# Mutating a minibinder against a human MAM domain

The target is a MAM domain of human MAM and LDL-receptor class A domain-containing protein 1.

Target sequence: GRCDFEFDLCSWKQEKDEDFDWNLKASSIPAAGTEPAADHTLGNSSGHYIFIKSLFPQQPMRAARISSPVISKRSKNCKIIFHYHMYGNGIGALTLMQVSVTNQTKVLLNLTVEQGNFWRREELSLFGDEDFQLKFEGRVGKGQRGDIALDDIVLTENCLS

Starting minibinder, 63 residues: GLTFRELRRLAERAAEDLIAELADPNDPTPPDVLLSPREDGGTITFTVMVVKGNRPAQRELTN

Here is the predicted structure of the unmutated complex.
Amino acid sequence: GRCDFEFDLCSWKQEKDEDFDWNLKASSIPAAGTEPAADHTLGNSSGHYIFIKSLFPQQPMRAARISSPVISKRSKNCKIIFHYHMYGNGIGALTLMQVSVTNQTKVLLNLTVEQGNFWRREELSLFGDEDFQLKFEGRVGKGQRGDIALDDIVLTENCLS
Amino acid sequence: GLTFRELRRLAERAAEDLIAELADPNDPTPPDVLLSPREDGGTITFTVMVVKGNRPAQRELTN
Repeated sequence: GRCDFEFDLCSWKQEKDEDFDWNLKASSIPAAGTEPAADHTLGNSSGHYIFIKSLFPQQPMRAARISSPVISKRSKNCKIIFHYHMYGNGIGALTLMQVSVTNQTKVLLNLTVEQGNFWRREELSLFGDEDFQLKFEGRVGKGQRGDIALDDIVLTENCLS
Repeated sequence: GLTFRELRRLAERAAEDLIAELADPNDPTPPDVLLSPREDGGTITFTVMVVKGNRPAQRELTN
């Protein structure tokens, strides 16, 4: 399924043991600084996305993680498609991880510098010998301004639960 | 009980109230607004934080 964050977090869960949580952006609250001017889903200021910011009260190296439901190892042609916006000098990292049910971790993507002031798309095929979850981790960098935003996260229909 | 979407709308209204509370006529810069939804055992909680400069204000809403 696709998550555009317009109604809920679509069964993605904020991890309890991380430093802080991914924040939900609302269209009724004006964009500030390095935030996307519009969400990816609606393409205007009235849409929703999740994000982290580098500003107070966050400190460098602090991280937030959000996890997918468990995906079955039986999945064939399972893909994740997602959209991200990473802009400003405060970017630490956006990391997509595949974590097996026995806690073996594979890093699928690790972006550590700003990617420009526009939404970008990534598509990745998923494979596993065990059932697994996907985790997005956003990490605060050292600069004063920088946001990492996610929208339109799709697990294709062949990704079995 | 309130749905996620209904609680979100209340959280956004709380954010607008906090923005007004922290408004400074000598500093027109927009504050930062952070809505942090968390779901645990069927309970949905929104933490609403608004930061103006280094002055925070916060509310918590639960279904």

The binder's first strand lies against the target, with binder Leu35 making a backbone hydrogen bond to target Leu24. Its helix covers target Phe7, Leu24 and Ala26. The site is mostly loops, along with target Phe51 and Lys53 in a strand.

Every structure and binding outcome described here is computed rather than measured. Each round mutates the binder, starting from the best design so far, and is compared with that design.

## Round 1: Leu35 to Ile

Binder Leu35, whose backbone bonds to target Leu24, becomes Ile. Predicted binding is about the same, so the starting design stays.

Ile35 keeps the hydrogen bond, probably because a link between backbones depends little on the side chain.

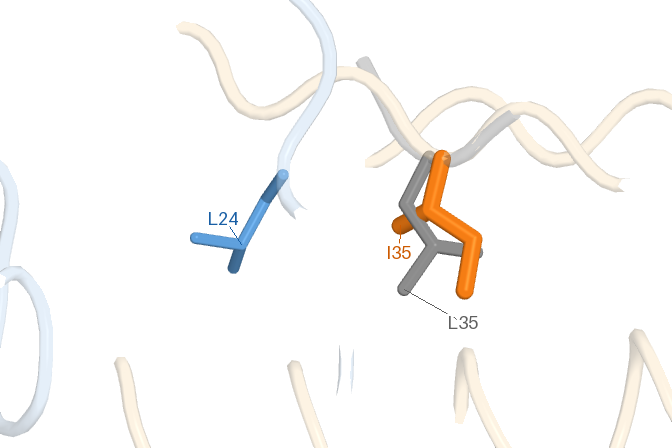
Leu35 to Ile beside target Leu24, with the old side chain gray, the new one orange and the target blue. Dashes in these pictures mark polar contacts in a single prediction; the text follows the consensus of the predictions, so the two can differ.

## Round 2: Phe4 to Met, Val33 to Ile

Binder Phe4 rests against target Phe7, Asp8, Leu9 and Leu24, and binder Val33 against target Ile29. Changing them to Met and Ile makes little difference in silico, and neither is kept.

Ile33 still meets target Ile29, but Met4 retains only target Asp8. The ring's broad packing may be dispensable, or shifted hydrogen bonds along the helix may compensate.

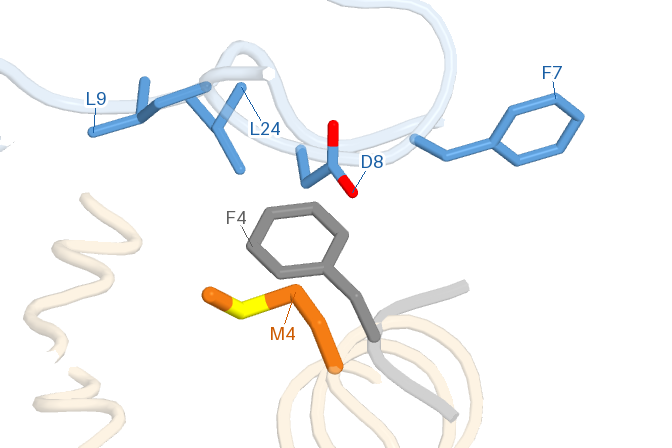
Phe4 to Met, with target Phe7, Asp8, Leu9 and Leu24.

## Round 3: Asp32 to Tyr, Ser36 to Leu, Asn54 to Thr

Binder Asp32 forms a salt bridge with target Lys53, despite the like charge of target Glu35 nearby. Binder Ser36 hydrogen-bonds to target Asn23, and binder Asn54 grazes target Phe56. With Tyr, Leu and Thr in their places, the design is predicted to bind far worse and is dropped.

The binder can no longer be placed reliably, so its new contacts are unknown. Losing the charge at 32 or the hydroxyl at 36 is a plausible cause.

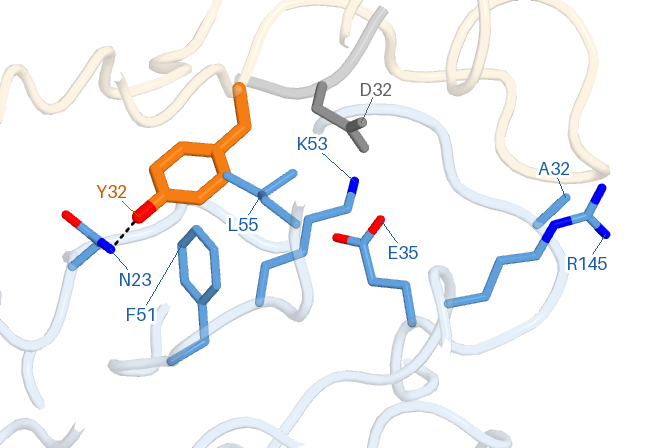
Asp32 to Tyr among target residues including Glu35, Phe51 and Lys53.

## Round 4: Arg8 to Phe, Glu16 to Arg, Asp40 to Glu

Binder Arg8 lies against target Leu24 and His48, hydrogen-bonding to the latter. Binder Glu16 brushes target Ser28, and binder Asp40 forms a salt bridge with target Lys16. The variant with Phe8, Arg16 and Glu40 slightly outperforms the start in silico, and all three mutations carry forward.

Phe8 covers target Leu24, Ala26 and His48, and Arg16 hydrogen-bonds to target Ser28. Glu40 touches target Lys16 without the salt bridge. A ring plausibly suits the largely nonpolar patch beneath position 8, but this round cannot apportion the credit.

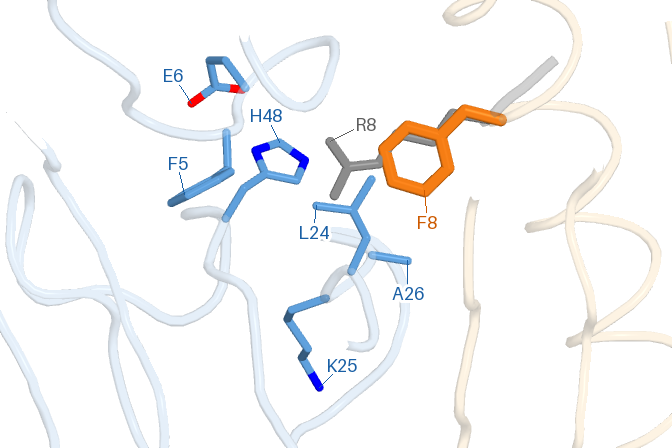
Arg8 to Phe near target residues including Leu24, Ala26 and His48.

## Round 5: Ser36 to Arg, Glu39 to Arg

Arginine replaces both binder Ser36, hydrogen-bonded to target Asn23, and binder Glu39, salt-bridged to target Lys13. The calculation shows no clear preference, and the pair is set aside.

Arg36 preserves the bond to target Asn23, while Arg39 only skims target Lys16. The lost salt bridge may contribute little, though new packing elsewhere could mask a cost.

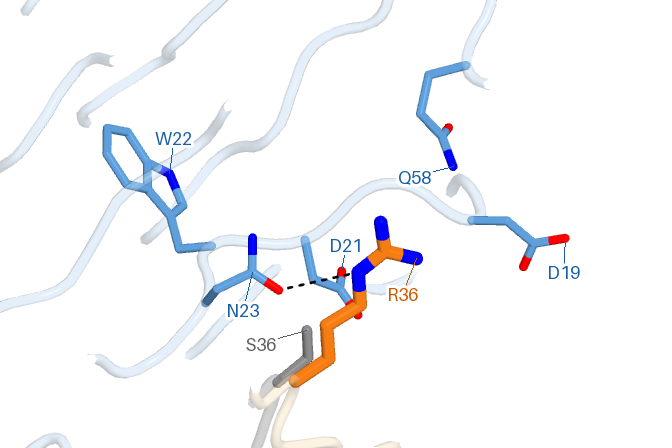
Ser36 to Arg near target residues including Asp21, Trp22 and Asn23.

## Round 6: Leu34 to Gln, Leu35 to Ile, Arg38 to Asn

Binder Leu34 nestles against target Asn23, Phe51 and Lys53, and binder Leu35 pairs with the backbone of target Leu24. Binder Arg38 forms a salt bridge with target Asp21 and bonds to the target backbone at Gln14 and Glu15. Substituting Gln, Ile and Asn is expected to hurt, so the mutations are discarded.

Gln34 gains a hydrogen bond to target Asn23 but leaves target Phe51. Asn38 hydrogen-bonds to target Asp21 without the charge pairing or backbone contacts. Ile35 keeps its bond and is neutral alone in round 1, which points toward the other two changes.

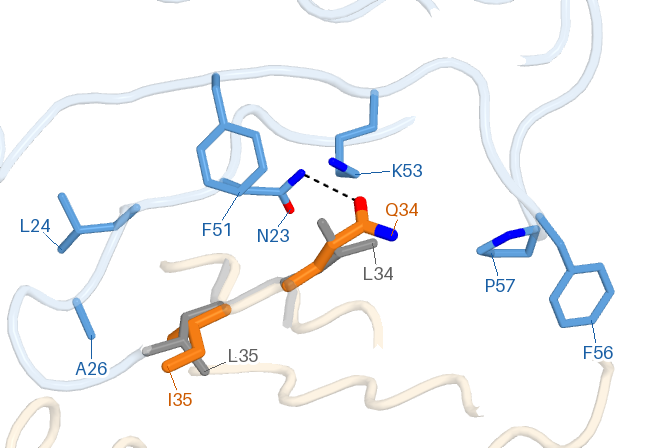
Leu34 to Gln and Leu35 to Ile, with target residues including Asn23, Leu24, Phe51 and Lys53.

## Round 7: Leu35 to Ser, Arg38 to Asn

Binder Leu35, the backbone partner of target Leu24, becomes Ser, while Asn again replaces the Arg38 that reaches target Gln14, Glu15 and Asp21. The pair is slightly disfavored by the calculation and is not kept.

Ser35 holds the backbone bond, and Asn38 hydrogen-bonds to target Lys16 and Asp21. Binder Ser36 loses its bond to target Asn23. The mild penalty suggests that Gln34 accounts for part of the larger one in round 6.

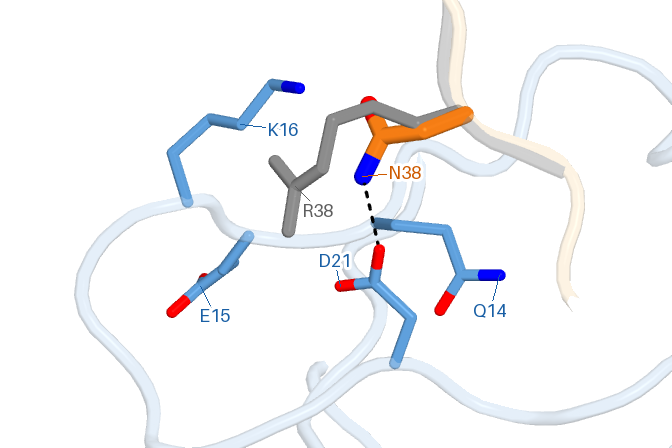
Arg38 to Asn, with target Gln14, Glu15, Lys16 and Asp21.

## Round 8: Phe4 to Arg

Binder Phe4, now touching target Phe7, Asp8 and Leu24, becomes Arg. This variant is predicted to bind better and becomes the best design so far.

Arg4 still leans on target Phe7 and adds a salt bridge to target Asp8. Nearby, binder Arg5 pairs with target Glu6, and binder Phe8 trades target His48 for target Phe7. Charge complementarity probably explains the gain: Phe and Met can pack here, but neither can balance the acidic surface.

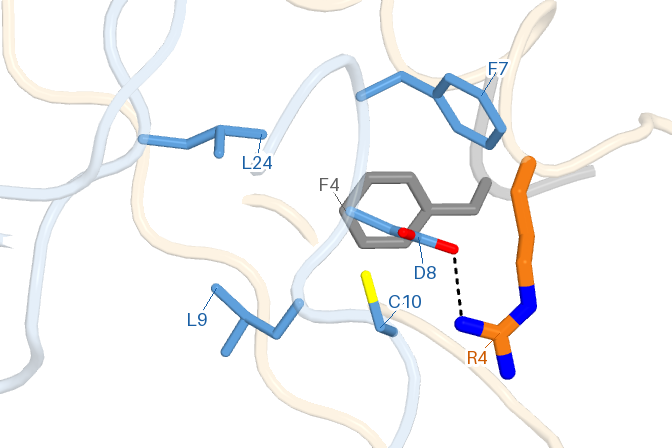
Phe4 to Arg near target residues including Phe7, Asp8 and Leu24.

## Round 9: Thr3 to Ser, Leu10 to Glu

Neither binder Thr3, in a loop, nor binder Leu10, in the helix, consistently touches the target. Changing them to Ser and Glu is expected to help slightly, and both are kept.

The new residues make no lasting contact either, so the interface does not explain the gain.

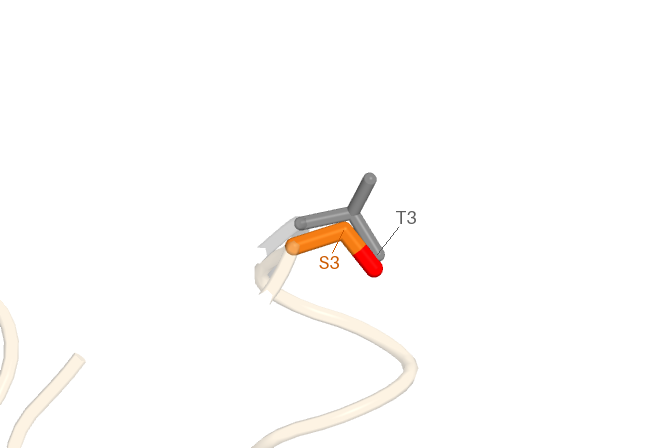
Thr3 to Ser, with no target residue close enough to draw.

## Round 10: Leu34 to Ile

Binder Leu34, seated against target Asn23, Phe51 and Lys53, becomes its isomer Ile. The design underperforms by a wide margin in silico, and Leu stays.

Ile34 reaches only target Asn23, and binder Glu12 loses a hydrogen bond to target Ser28. Ile branches closer to the backbone, so shape appears to matter beyond hydrophobicity. Both Gln and Ile lose target Phe51, suggesting that this contact is valuable.

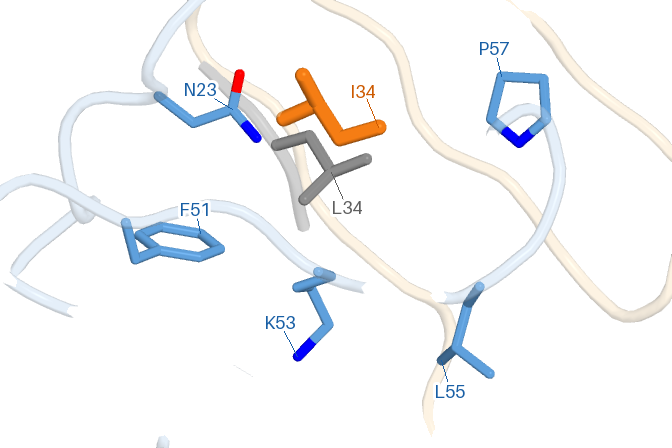
Leu34 to Ile near target residues including Asn23, Phe51 and Lys53.

## Round 11: Phe8 to Leu, Ser36 to Arg, Val51 to Ala

Binder Phe8 sits on target Phe7 and Leu24, binder Ser36 bonds to target Asn23, and binder Val51 lightly contacts target Phe56. Replacing them with Leu, Arg and Ala is strongly disfavored by the calculation, and none carries forward.

No trustworthy arrangement of the complex emerges. Since Arg36 is tolerated in round 5 and Val51 is peripheral, the missing ring is the likeliest cause, though it is not isolated.

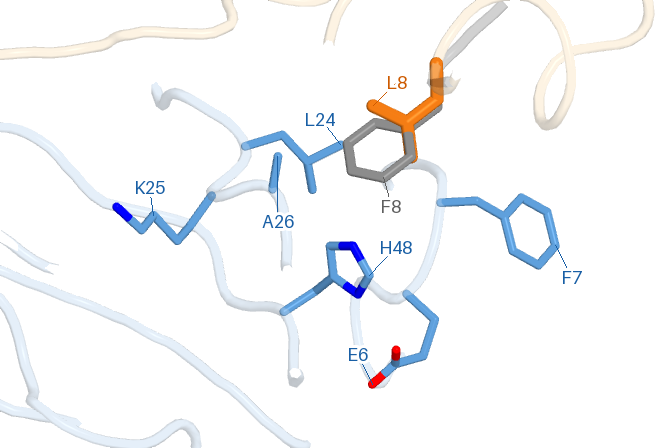
Phe8 to Leu near target residues including Phe7, Leu24 and His48.

## Round 12: Ser36 to Arg

Binder Ser36, the hydrogen-bond partner of target Asn23, now becomes Arg on its own. Predicted binding hardly moves, so Ser remains.

Arg36 exchanges that bond for a salt bridge to target Asp21, which may add little because binder Arg38 already pairs with that charge. The result also suggests that Arg36 alone does not explain round 11.

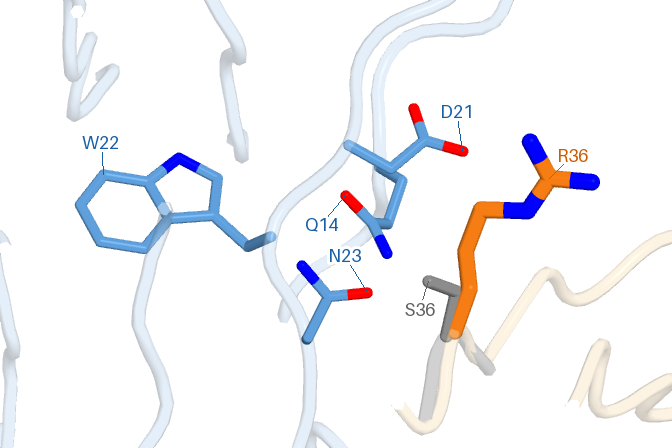
Ser36 to Arg, with target Gln14, Asp21, Trp22 and Asn23.

## Round 13: Glu39 to Trp, Asn54 to Val

Binder Glu39 by now only grazes target Lys13, as binder Asn54 does target Phe56. With Trp and Val there, the design is predicted to bind worse and is set aside.

Val54 settles against target Phe56, but Trp39 merely brushes target Lys13 and Lys16. On the helix, binder Glu12 loses its bonds to target Ser28, and binder Ile19 leaves target Ile29. Those losses may outweigh the added packing, although their link to either mutation is unclear.

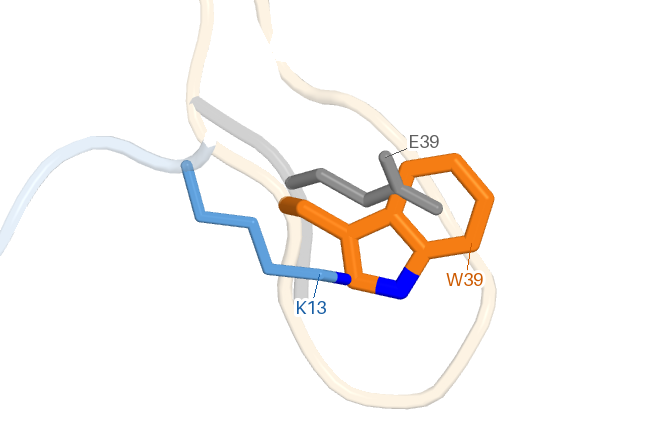
Glu39 to Trp beside target Lys13.

## Round 14: Phe8 to Ile, Ile19 to Val

Binder Phe8 covers target Phe7 and Leu24, and binder Ile19 meets target Ile29. Shrinking them to Ile and Val is expected to hurt greatly, and both mutations are dropped.

Ile8 keeps target Phe7 but misses target Leu24, while Val19 has no consistent partner. Binder Glu12 also loses its bonds to the target backbone. The shorter side chains probably leave the helix poorly seated. This fits a preference for a ring at position 8, though Val19 may share the blame.

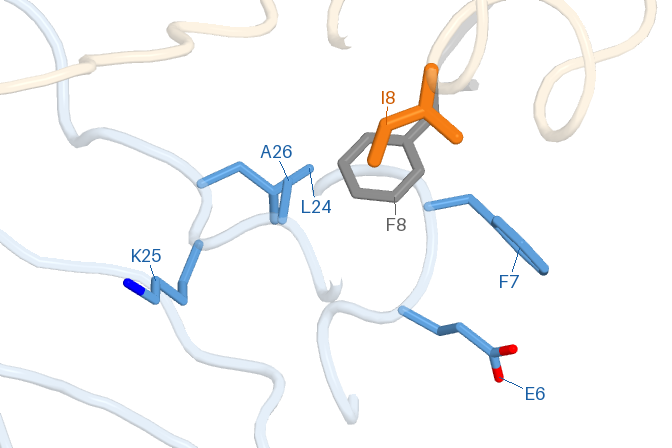
Phe8 to Ile near target residues including Phe7, Leu24 and Ala26.

## The resulting design

The overall best comes from round 9 and carries Thr3 to Ser, Phe4 to Arg, Arg8 to Phe, Leu10 to Glu, Glu16 to Arg and Asp40 to Glu. It is predicted to bind far better than the start, with moderate confidence in the modelled interface.

Final sequence: GLSRRELFREAERAARDLIAELADPNDPTPPDVLLSPREEGGTITFTVMVVKGNRPAQRELTN

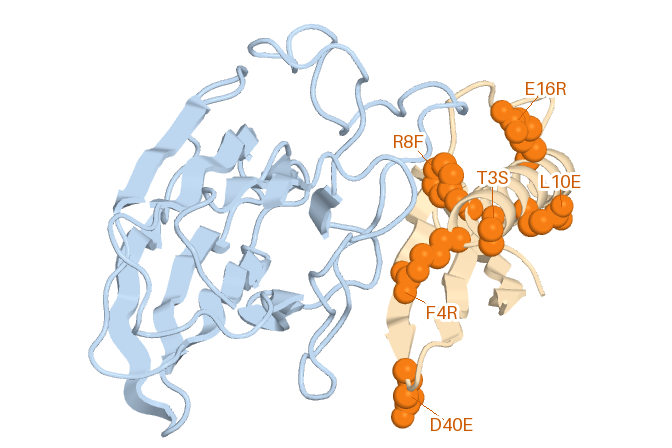
The final complex, with the target pale blue, the binder pale orange and side chains that differ from the start as orange spheres.

## What this target wants from a binder

On the binder's helix, the predictions favor Arg4 and Arg5 facing target Asp8 and Glu6, with Arg4 supported by a single mutation. They also favor an aromatic Phe8 over target Phe7 and Leu24, Ile19 against target Ile29, and polar Glu12 and Arg16 at target Ser28, although that evidence comes from combined mutations or contacts alone.

On the binder's first strand, the clearest computed preference is for Leu34, shaped to reach target Phe51 and Lys53. Position 35 bonds to target Leu24 through its backbone and accepts Ile, while position 36 accepts Ser or Arg. The favored designs keep binder Asp32 opposite target Lys53 and binder Arg38 opposite target Asp21.

The predictions argue against Ile at binder position 34 and, less directly, against Gln there, smaller side chains at 8 and 19, and hydrophobic replacements for the strand's polar residues at 32, 36 and 39.